The starting design is a helical minibinder of 83 residues, set against a DUF3795 domain-containing protein from Thermotogae.

Target sequence: MRAYCGIDCFRCPVYIATVNNDDKLREETAKKWSKEINLEITAKDLVCYGCKSSQTWKMCRDCPFVKCCKGKGLDNCGECDSYPCAEINKFLKNLPEESAFLDQVHKQRFPD

Starting binder: SIFAGLEGASKSEIRKFLLDLADNLSPNDNIHIIAGQFYNFASKRMSESIMEEFSAEMSRGHSDDEMRERFRRFIKKHVHHIN

Structure prediction before any mutation:
């Protein structure tokens, strides 16, 4: 299940831990992500049902990709005629699989 | 997980469970939880291309009702493709 930003929610540890109520995975993810982004993340912060859920995670309100895609009626950033914008390029810098997914969506939507 | 009881189940038992789930899926069921639990269960029992199709179908759901209908259709289409 692809988010607006190209992340596959079915492979996201936060989503997996949430839908399976897996506290061990949630703790492991909090420790790993705290090291990677040099900020304290606790397991209770890691609750996500996906940004397309009717039970919207509060952080989705401030996500620029969620706000932009919902405002334009798009399924993801790849459907945007301005893709790849500066914001999505910055986000995708080290996410080659997500970038390839959105690139393919854009090419199919805007051939040539 | 609603699929935990299927550990070690036969293909026939799994198919019956999935068809019953699809037939009884209601607005009171949290489709986001069910879809994620199904993905985890099915990813070792169905081909990669079928699981990619599942992920694509769930991505097109613009409401919980539409997502439930897409899930129901997916199950009925692929219930016999369990390895």
């Amino acid at each position: 299940m692809r988010a607006y930003c190209g992340i596959d929610c079915f492979r996201c540890p936060v989503y997996i831990a949430t839908v399976n109520n897996d506290d061990k995975l949630r703790e492991e993810t909090a420790k790993k992500w705290s090291k990677e982004i040099n900020l304290e993340i606790t397991a209770k912060d890691l609750v996500c049902y996906g940004c397309k859920s009717s039970q919207t995670w509060k952080m989705c309100r401030d996500c620029p990709f969620v706000k932009c895609c919902k405002g334009k009626g798009l399924d993801n950033c790849g459907e945007c005629d301005s893709y790849p914008c500066a914001e999505i390029n910055k986000f995708l810098k080290n996410l080659p699989e997500e970038s390839a997914f959105l690139d393919q969506v854009h090419k199919q939507r805007f051939p040539d | 997980s609603i699929f935990a009881g299927l550990e070690g189940a036969s293909k026939s038992e799994i198919r019956k469970f999935l068809l019953d789930l699809a037939d009884n899926l209601s607005p009171n069921d949290n489709i986001h939880i069910i879809a994620g639990q199904f993905y985890n269960f099915a990813s070792k029992r169905m081909s990669e291309s079928i699981m990619e199709e599942f992920s694509a179908e769930m991505s097109r759901g613009h409401s919980d009702d539409e997502m439930r209908e897409r899930f129901r259709r997916f199950i009925k289409k692929h219930v016999h493709h369990i390895n």

All structures and binding changes here are computed, not measured in the lab.

On binder helix 2, H32 and G36 make backbone hydrogen bonds to target Y15, I33 rests against target V19 and Y49, and Q37 bonds to the backbone of target V19. Binder A35, Y39, F54, S55 and M58, from helices 2 and 3, gather around target F10. Binder S55 and S59 also bond to the backbone of target M1 and R2, while binder H62 and D64 reach target D75 and S54, respectively.

## Mutant 1: D64S

D64, on binder helix 4, hydrogen-bonds to target S54. With serine there, predicted affinity is essentially unchanged, and the starting design remains the running best. S64 makes no lasting contact, while binder H32 gains a bond to the backbone of target Y49, which may compensate in this setting.

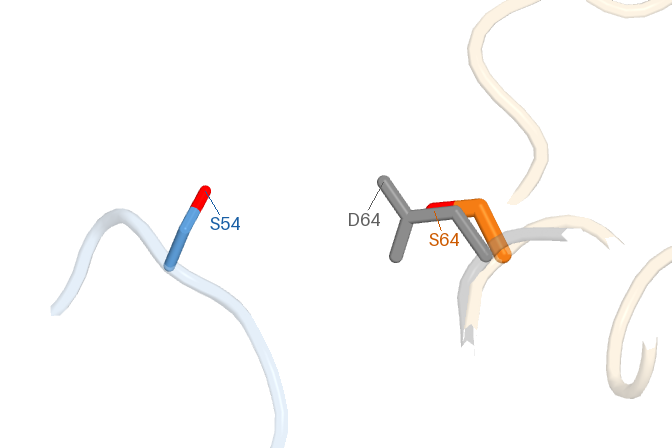
D64S beside target S54, with the old side chain gray, the new one orange and the target blue. Each close-up shows one of several predicted models, with close polar atoms joined by dashes; the text counts only contacts that most of the models share.

## Mutant 2: Q37V + M58A

Binder Q37 bonds to the backbone of target V19, and binder M58 lies against target M1 and F10. Predicted affinity falls. The mutant has no reliable placement on the target. Valine cannot make a side-chain hydrogen bond and alanine offers little nonpolar surface, so either edit could be responsible.

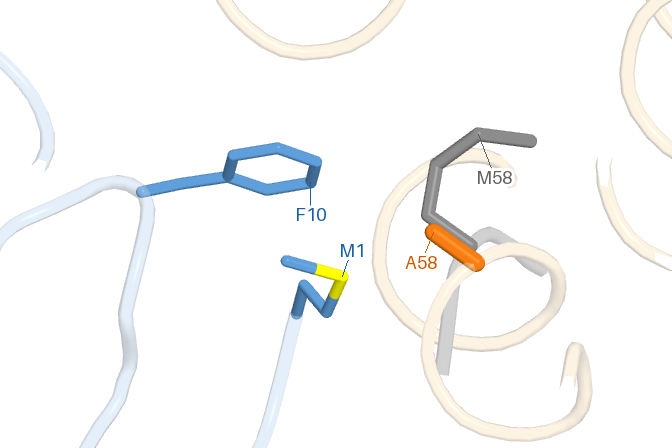
M58A with target M1 and F10.

## Mutant 3: G36K + F54Y

The backbone of binder G36 bonds to target Y15, and binder F54 meets the ring of target F10. The result is a large predicted loss, with no well-defined complex. Lysine may crowd the approach of helix 2, or the tyrosine hydroxyl may sit poorly in a nonpolar contact.

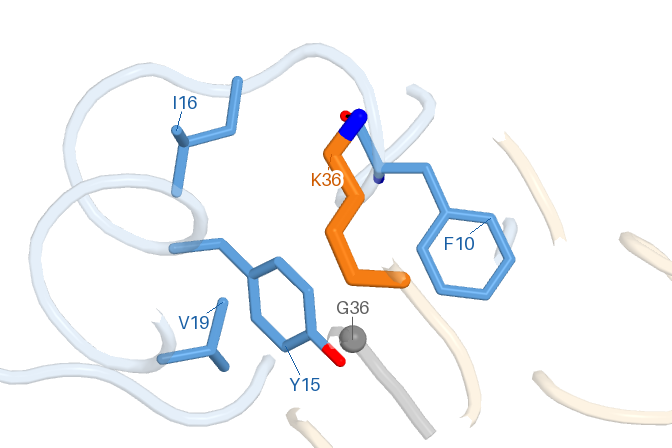
G36K among target F10, Y15, I16 and V19.

## Mutant 4: H32N + G61A

Binder H32 leans on target S53 and bonds through its backbone to target Y15; G61, in a binder loop, has no regular partner. Predicted affinity rises, and this mutant becomes the running best.

N32 keeps those contacts and adds a hydrogen bond to target S53, while A61 grazes target K52. Binder S59 now rests on target R2, binder H62 bonds to target Y4, and binder D64 bonds to the backbone of target S54, though binder A35 loosens from target F10. A smaller residue at 32 may let the binder settle closer, or alanine may steady the loop.

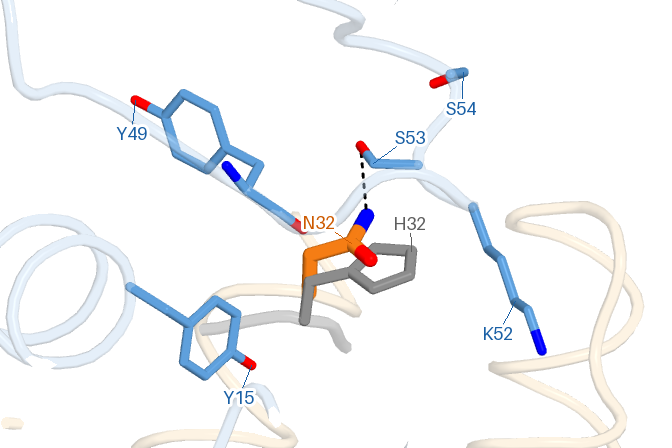
H32N with target Y15, Y49, K52, S53 and S54.

## Mutant 5: N30D + R73K

Binder loop residue N30 hydrogen-bonds to target Q55, and R73 on binder helix 4 has no persistent target contact. In the prediction, this pair scores below the running best. D30 keeps the bond and K73 remains unengaged, so the contacts do not explain the loss.

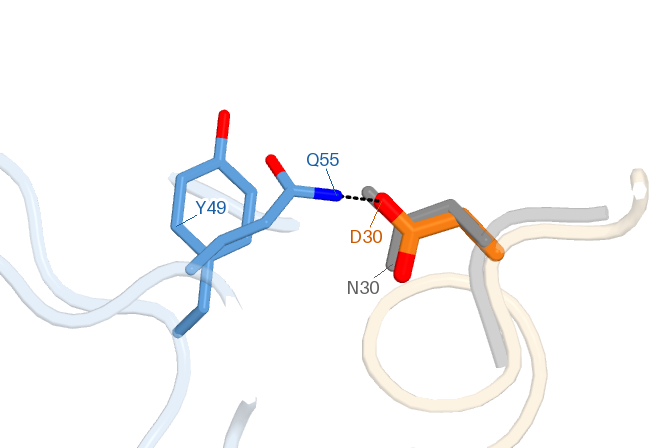
N30D near target Y49 and Q55.

## Mutant 6: F54A + S59Y

On binder helix 3, F54 sits against target F10, and S59 hydrogen-bonds with target R2 and K52. Predicted affinity decreases sharply, and the binder's position becomes uncertain. Removing a ring probably leaves a gap beside target F10, while tyrosine may be too large for the serine's place; their effects cannot be separated.

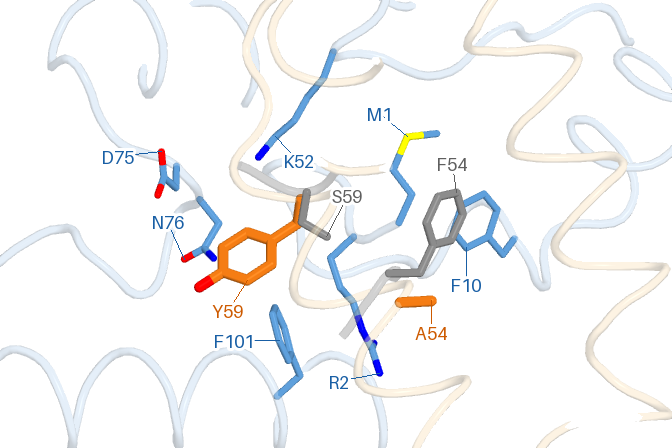
F54A + S59Y with target residues including M1, R2, F10 and K52.

## Mutant 7: D64S

In the running best, binder D64 rests on target S54 and bonds to both its side chain and backbone. Serine brings a predicted loss. No dependable pose emerges, suggesting that this version of the binder relies on the aspartate to hold helix 4 in place.

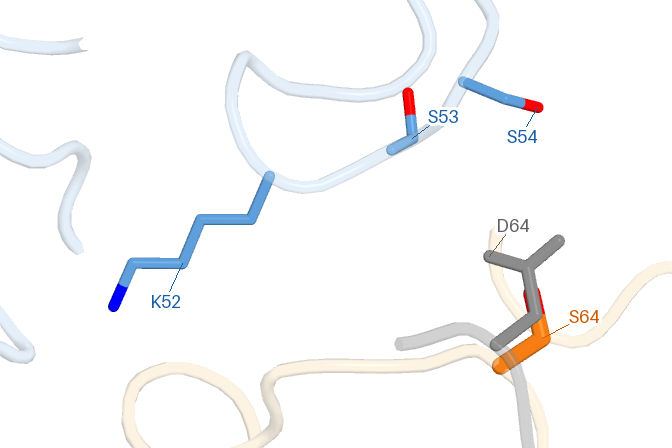
D64S beside target K52, S53 and S54.

## Mutant 8: A35G + F54A

Binder A35 only brushes target F10 and Y15, whereas binder F54 presses against F10. Predicted affinity falls steeply, with no settled binding mode. Both mutants containing F54A fare badly, which points to the aromatic contact, although neither isolates it and glycine could also weaken helix 2.

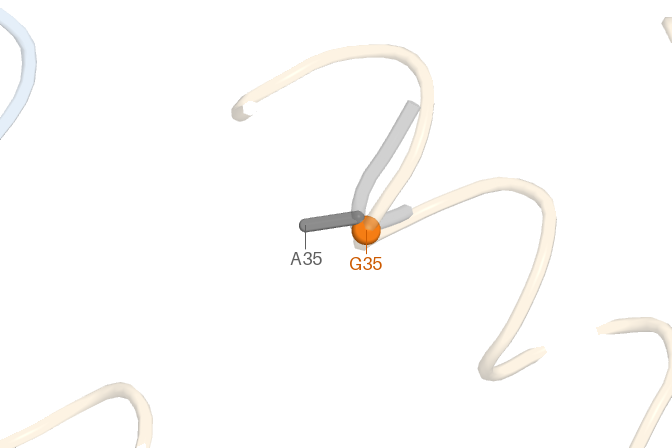
A35G, with no target residue close enough to be drawn.

## Mutant 9: N32G + R60H

Binder N32 bonds to target S53 and, through its backbone, to target Y15; R60 on binder helix 3 just reaches target D75. Predicted affinity increases, and both edits join the running best.

G32 retains only the backbone bond, and H60 now hydrogen-bonds to target D75. New bonds also link binder N40 to target N20 and binder D64 to target S53. Histidine may fit beside the carboxylate better than the longer arginine, or glycine may give helix 2 room to adjust.

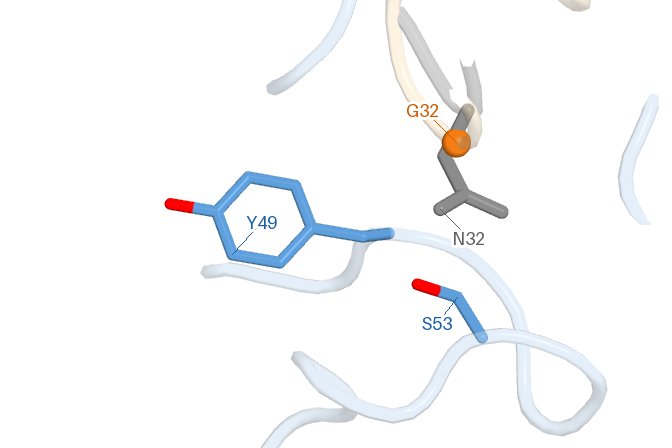
N32G near target Y49 and S53.

## Mutant 10: D64S

Binder D64 now lies against target S53 and S54 and hydrogen-bonds to both. The edit yields a predicted gain and is carried forward. S64 merely skims target K52 through Q55, so the contacts do not account for the improvement. The same edit has been neutral, unfavorable and favorable, so its effect apparently depends on the surrounding binder residues.

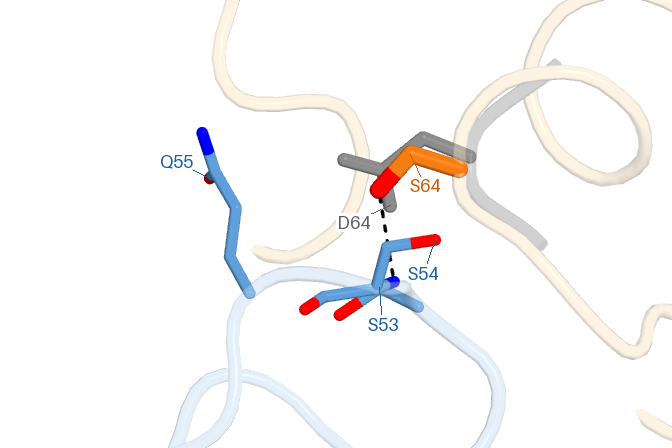
D64S with target S53, S54 and Q55.

## Mutant 11: G32Y + G36V

Both binder glycines make backbone hydrogen bonds to target Y15. The modelled mutant scores far below the running best and cannot be placed with confidence. Position 32 has already accommodated histidine and asparagine, so crowding by valine at 36 is the likelier cause, though tyrosine may contribute.

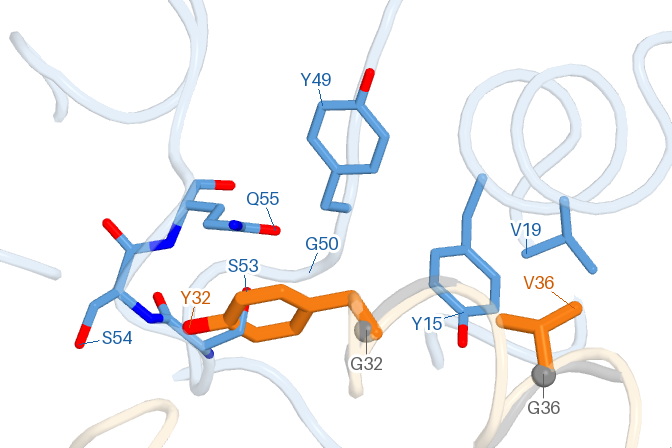
G32Y + G36V laid onto the earlier design's pose, near target Y15, V19, Y49 and S53.

## Mutant 12: G36I + A61E

Binder G36 bonds to target Y15, and binder A61 lightly touches target Y4 and K52. A large predicted loss follows, without a trustworthy pose. Branched isoleucine probably holds helix 2 away from the target, but the new charge in the loop could also matter.

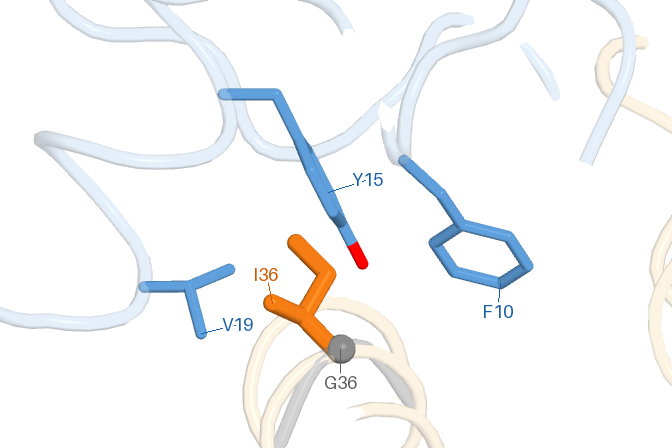
G36I overlaid on the earlier design's pose, with target F10, Y15 and V19.

## Mutant 13: G36M + H62I

Binder G36 supplies its backbone bond to target Y15, while binder H62 nestles against target Y4 and D75 and bonds to each. Predicted affinity falls a long way, leaving the complex unresolved. Even flexible methionine may be too big at 36, and isoleucine cannot replace histidine's hydrogen bonds.

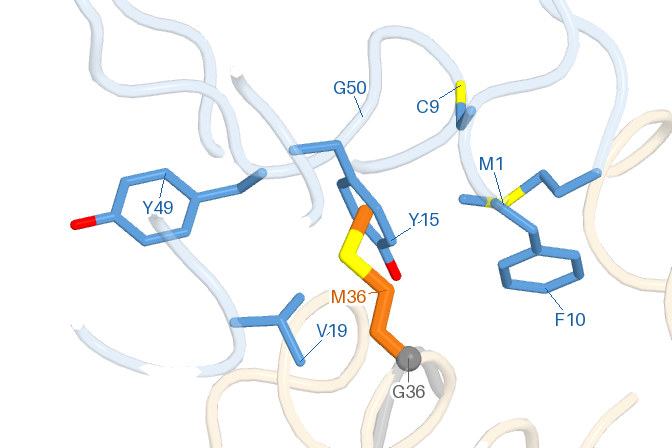
G36M placed on the earlier design's pose, among target residues including F10, Y15, V19 and Y49.

## Mutant 14: G36V + M67S

Binder G36 bonds to target Y15, and M67 on binder helix 4 lies across target M1, K52 and S53. Predicted affinity decreases greatly. No clear arrangement is found, plausibly because valine adds bulk where space is tight while serine removes useful packing.

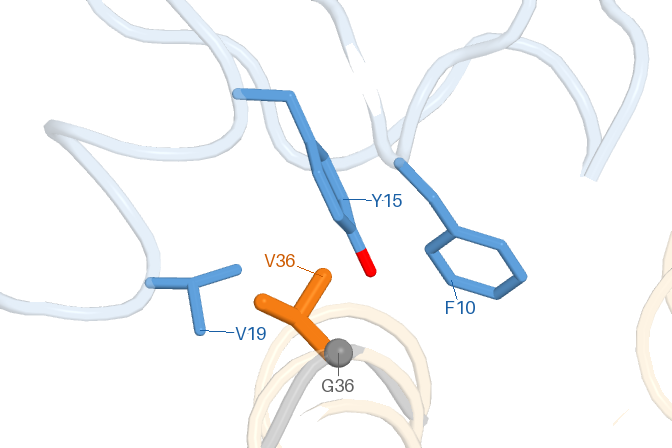
G36V on the earlier design's pose, beside target F10, Y15 and V19.

## Mutant 15: M58R

M58, on binder helix 3, rests against target M1. This single edit produces a large predicted loss, and the binder finds no reliable seat. Arginine likely forces a charged group into a nonpolar spot. The earlier loss with M58A, though that edit was paired, also fits a need for hydrophobic bulk here.

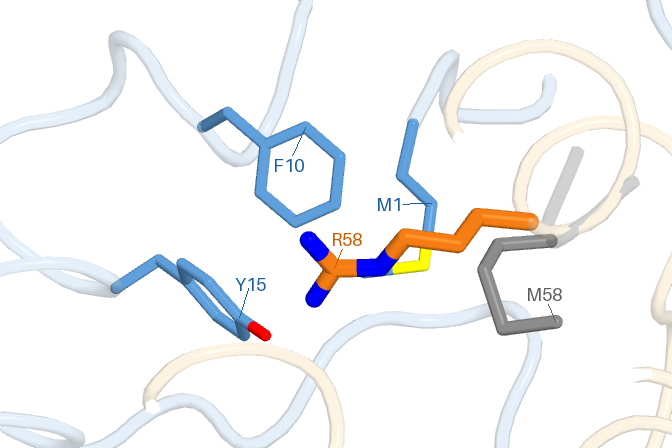
M58R laid onto the earlier design's pose, with target M1, F10 and Y15.

## Mutant 16: G36P + H62F

Binder G36 hydrogen-bonds to target Y15, and binder H62 to target Y4 and D75. In the prediction, the pair scores far below the running best, and its placement is uncertain. Proline lacks a backbone NH and may distort helix 2, while phenylalanine keeps a ring at 62 but lacks histidine's bonding nitrogens.

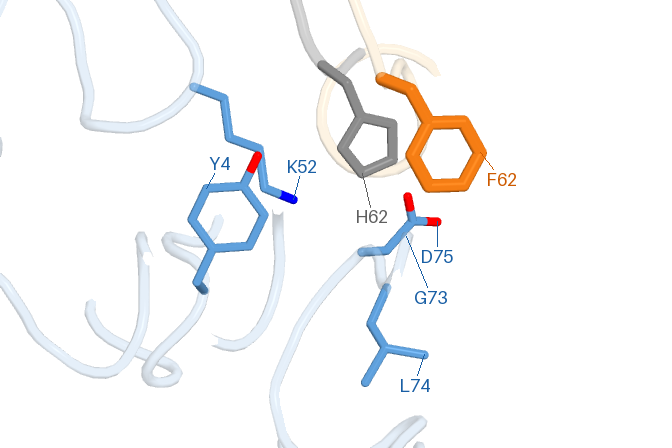
H62F with target Y4, K52, G73, L74 and D75.

## Mutant 17: M67E

Binder M67 fits against target M1, K52 and S53. With glutamate, predicted affinity falls sharply, and no convincing complex forms. Despite the nearby target lysine, this site seems to favor methionine's nonpolar surface over a negative charge, consistent with the mutant containing M67S.

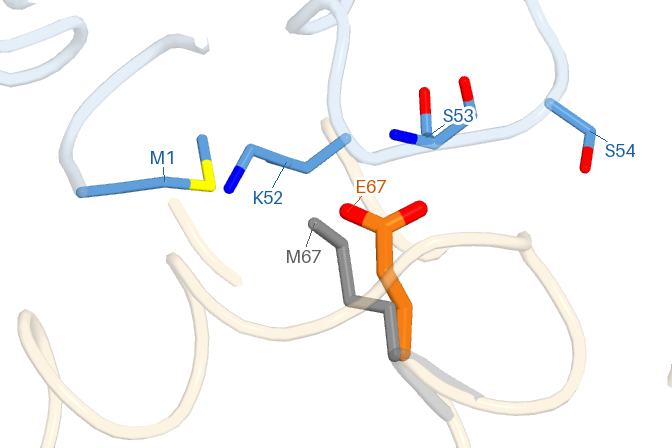
M67E overlaid on the earlier design's pose, near target M1, K52, S53 and S54.

## The best design

Mutant 10 is the overall best. It carries H32G + R60H + G61A + D64S relative to the start, its predicted affinity is far higher, and its interface is modelled with confidence.

Final binder: SIFAGLEGASKSEIRKFLLDLADNLSPNDNIGIIAGQFYNFASKRMSESIMEEFSAEMSHAHSSDEMRERFRRFIKKHVHHIN

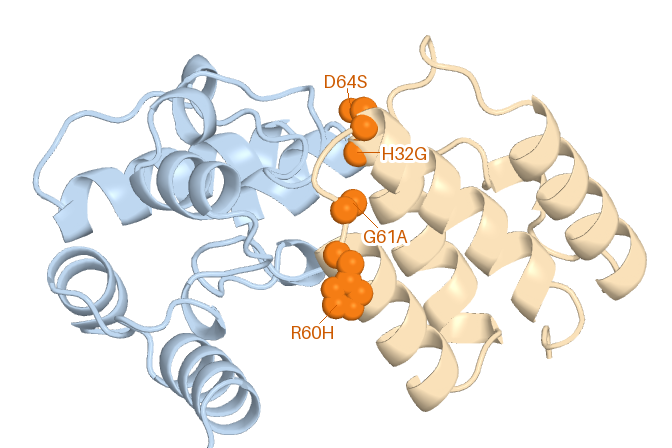
The whole final complex, with the target pale blue, the binder pale orange and side chains that differ from the start as orange spheres.

## What this target wants

The predictions favor a nonpolar center: aromatic binder Y39 and F54 against target F10, and binder methionines 58 and 67 against target M1. The clearest things to avoid are arginine at 58 and glutamate at 67, each a large predicted loss on its own.

Along binder helix 2, they favor glycines at 32 and 36, whose backbones bond to target Y15, with hydrophobic I33 against target Y49. Every replacement of G36 comes with a large predicted loss. Each is paired with another edit, but the pattern argues against any side chain there.

Around this center, the favored binder side chains are polar: N30 for target Q55, Q37 and N40 for target V19 and N20, small serines at 55 and 59 for the backbone of target M1 and R2, and histidines at 60 and 62 for target D75. Binder H62 also bonds to target Y4, and nonpolar replacements look unfavorable, though they appear only alongside G36 edits. Binder S63 adds a backbone bond to target K52. Serine at 64 is favored only once G32 and H60 are present, so an edit at that position is worth reassessing whenever the surrounding interface changes.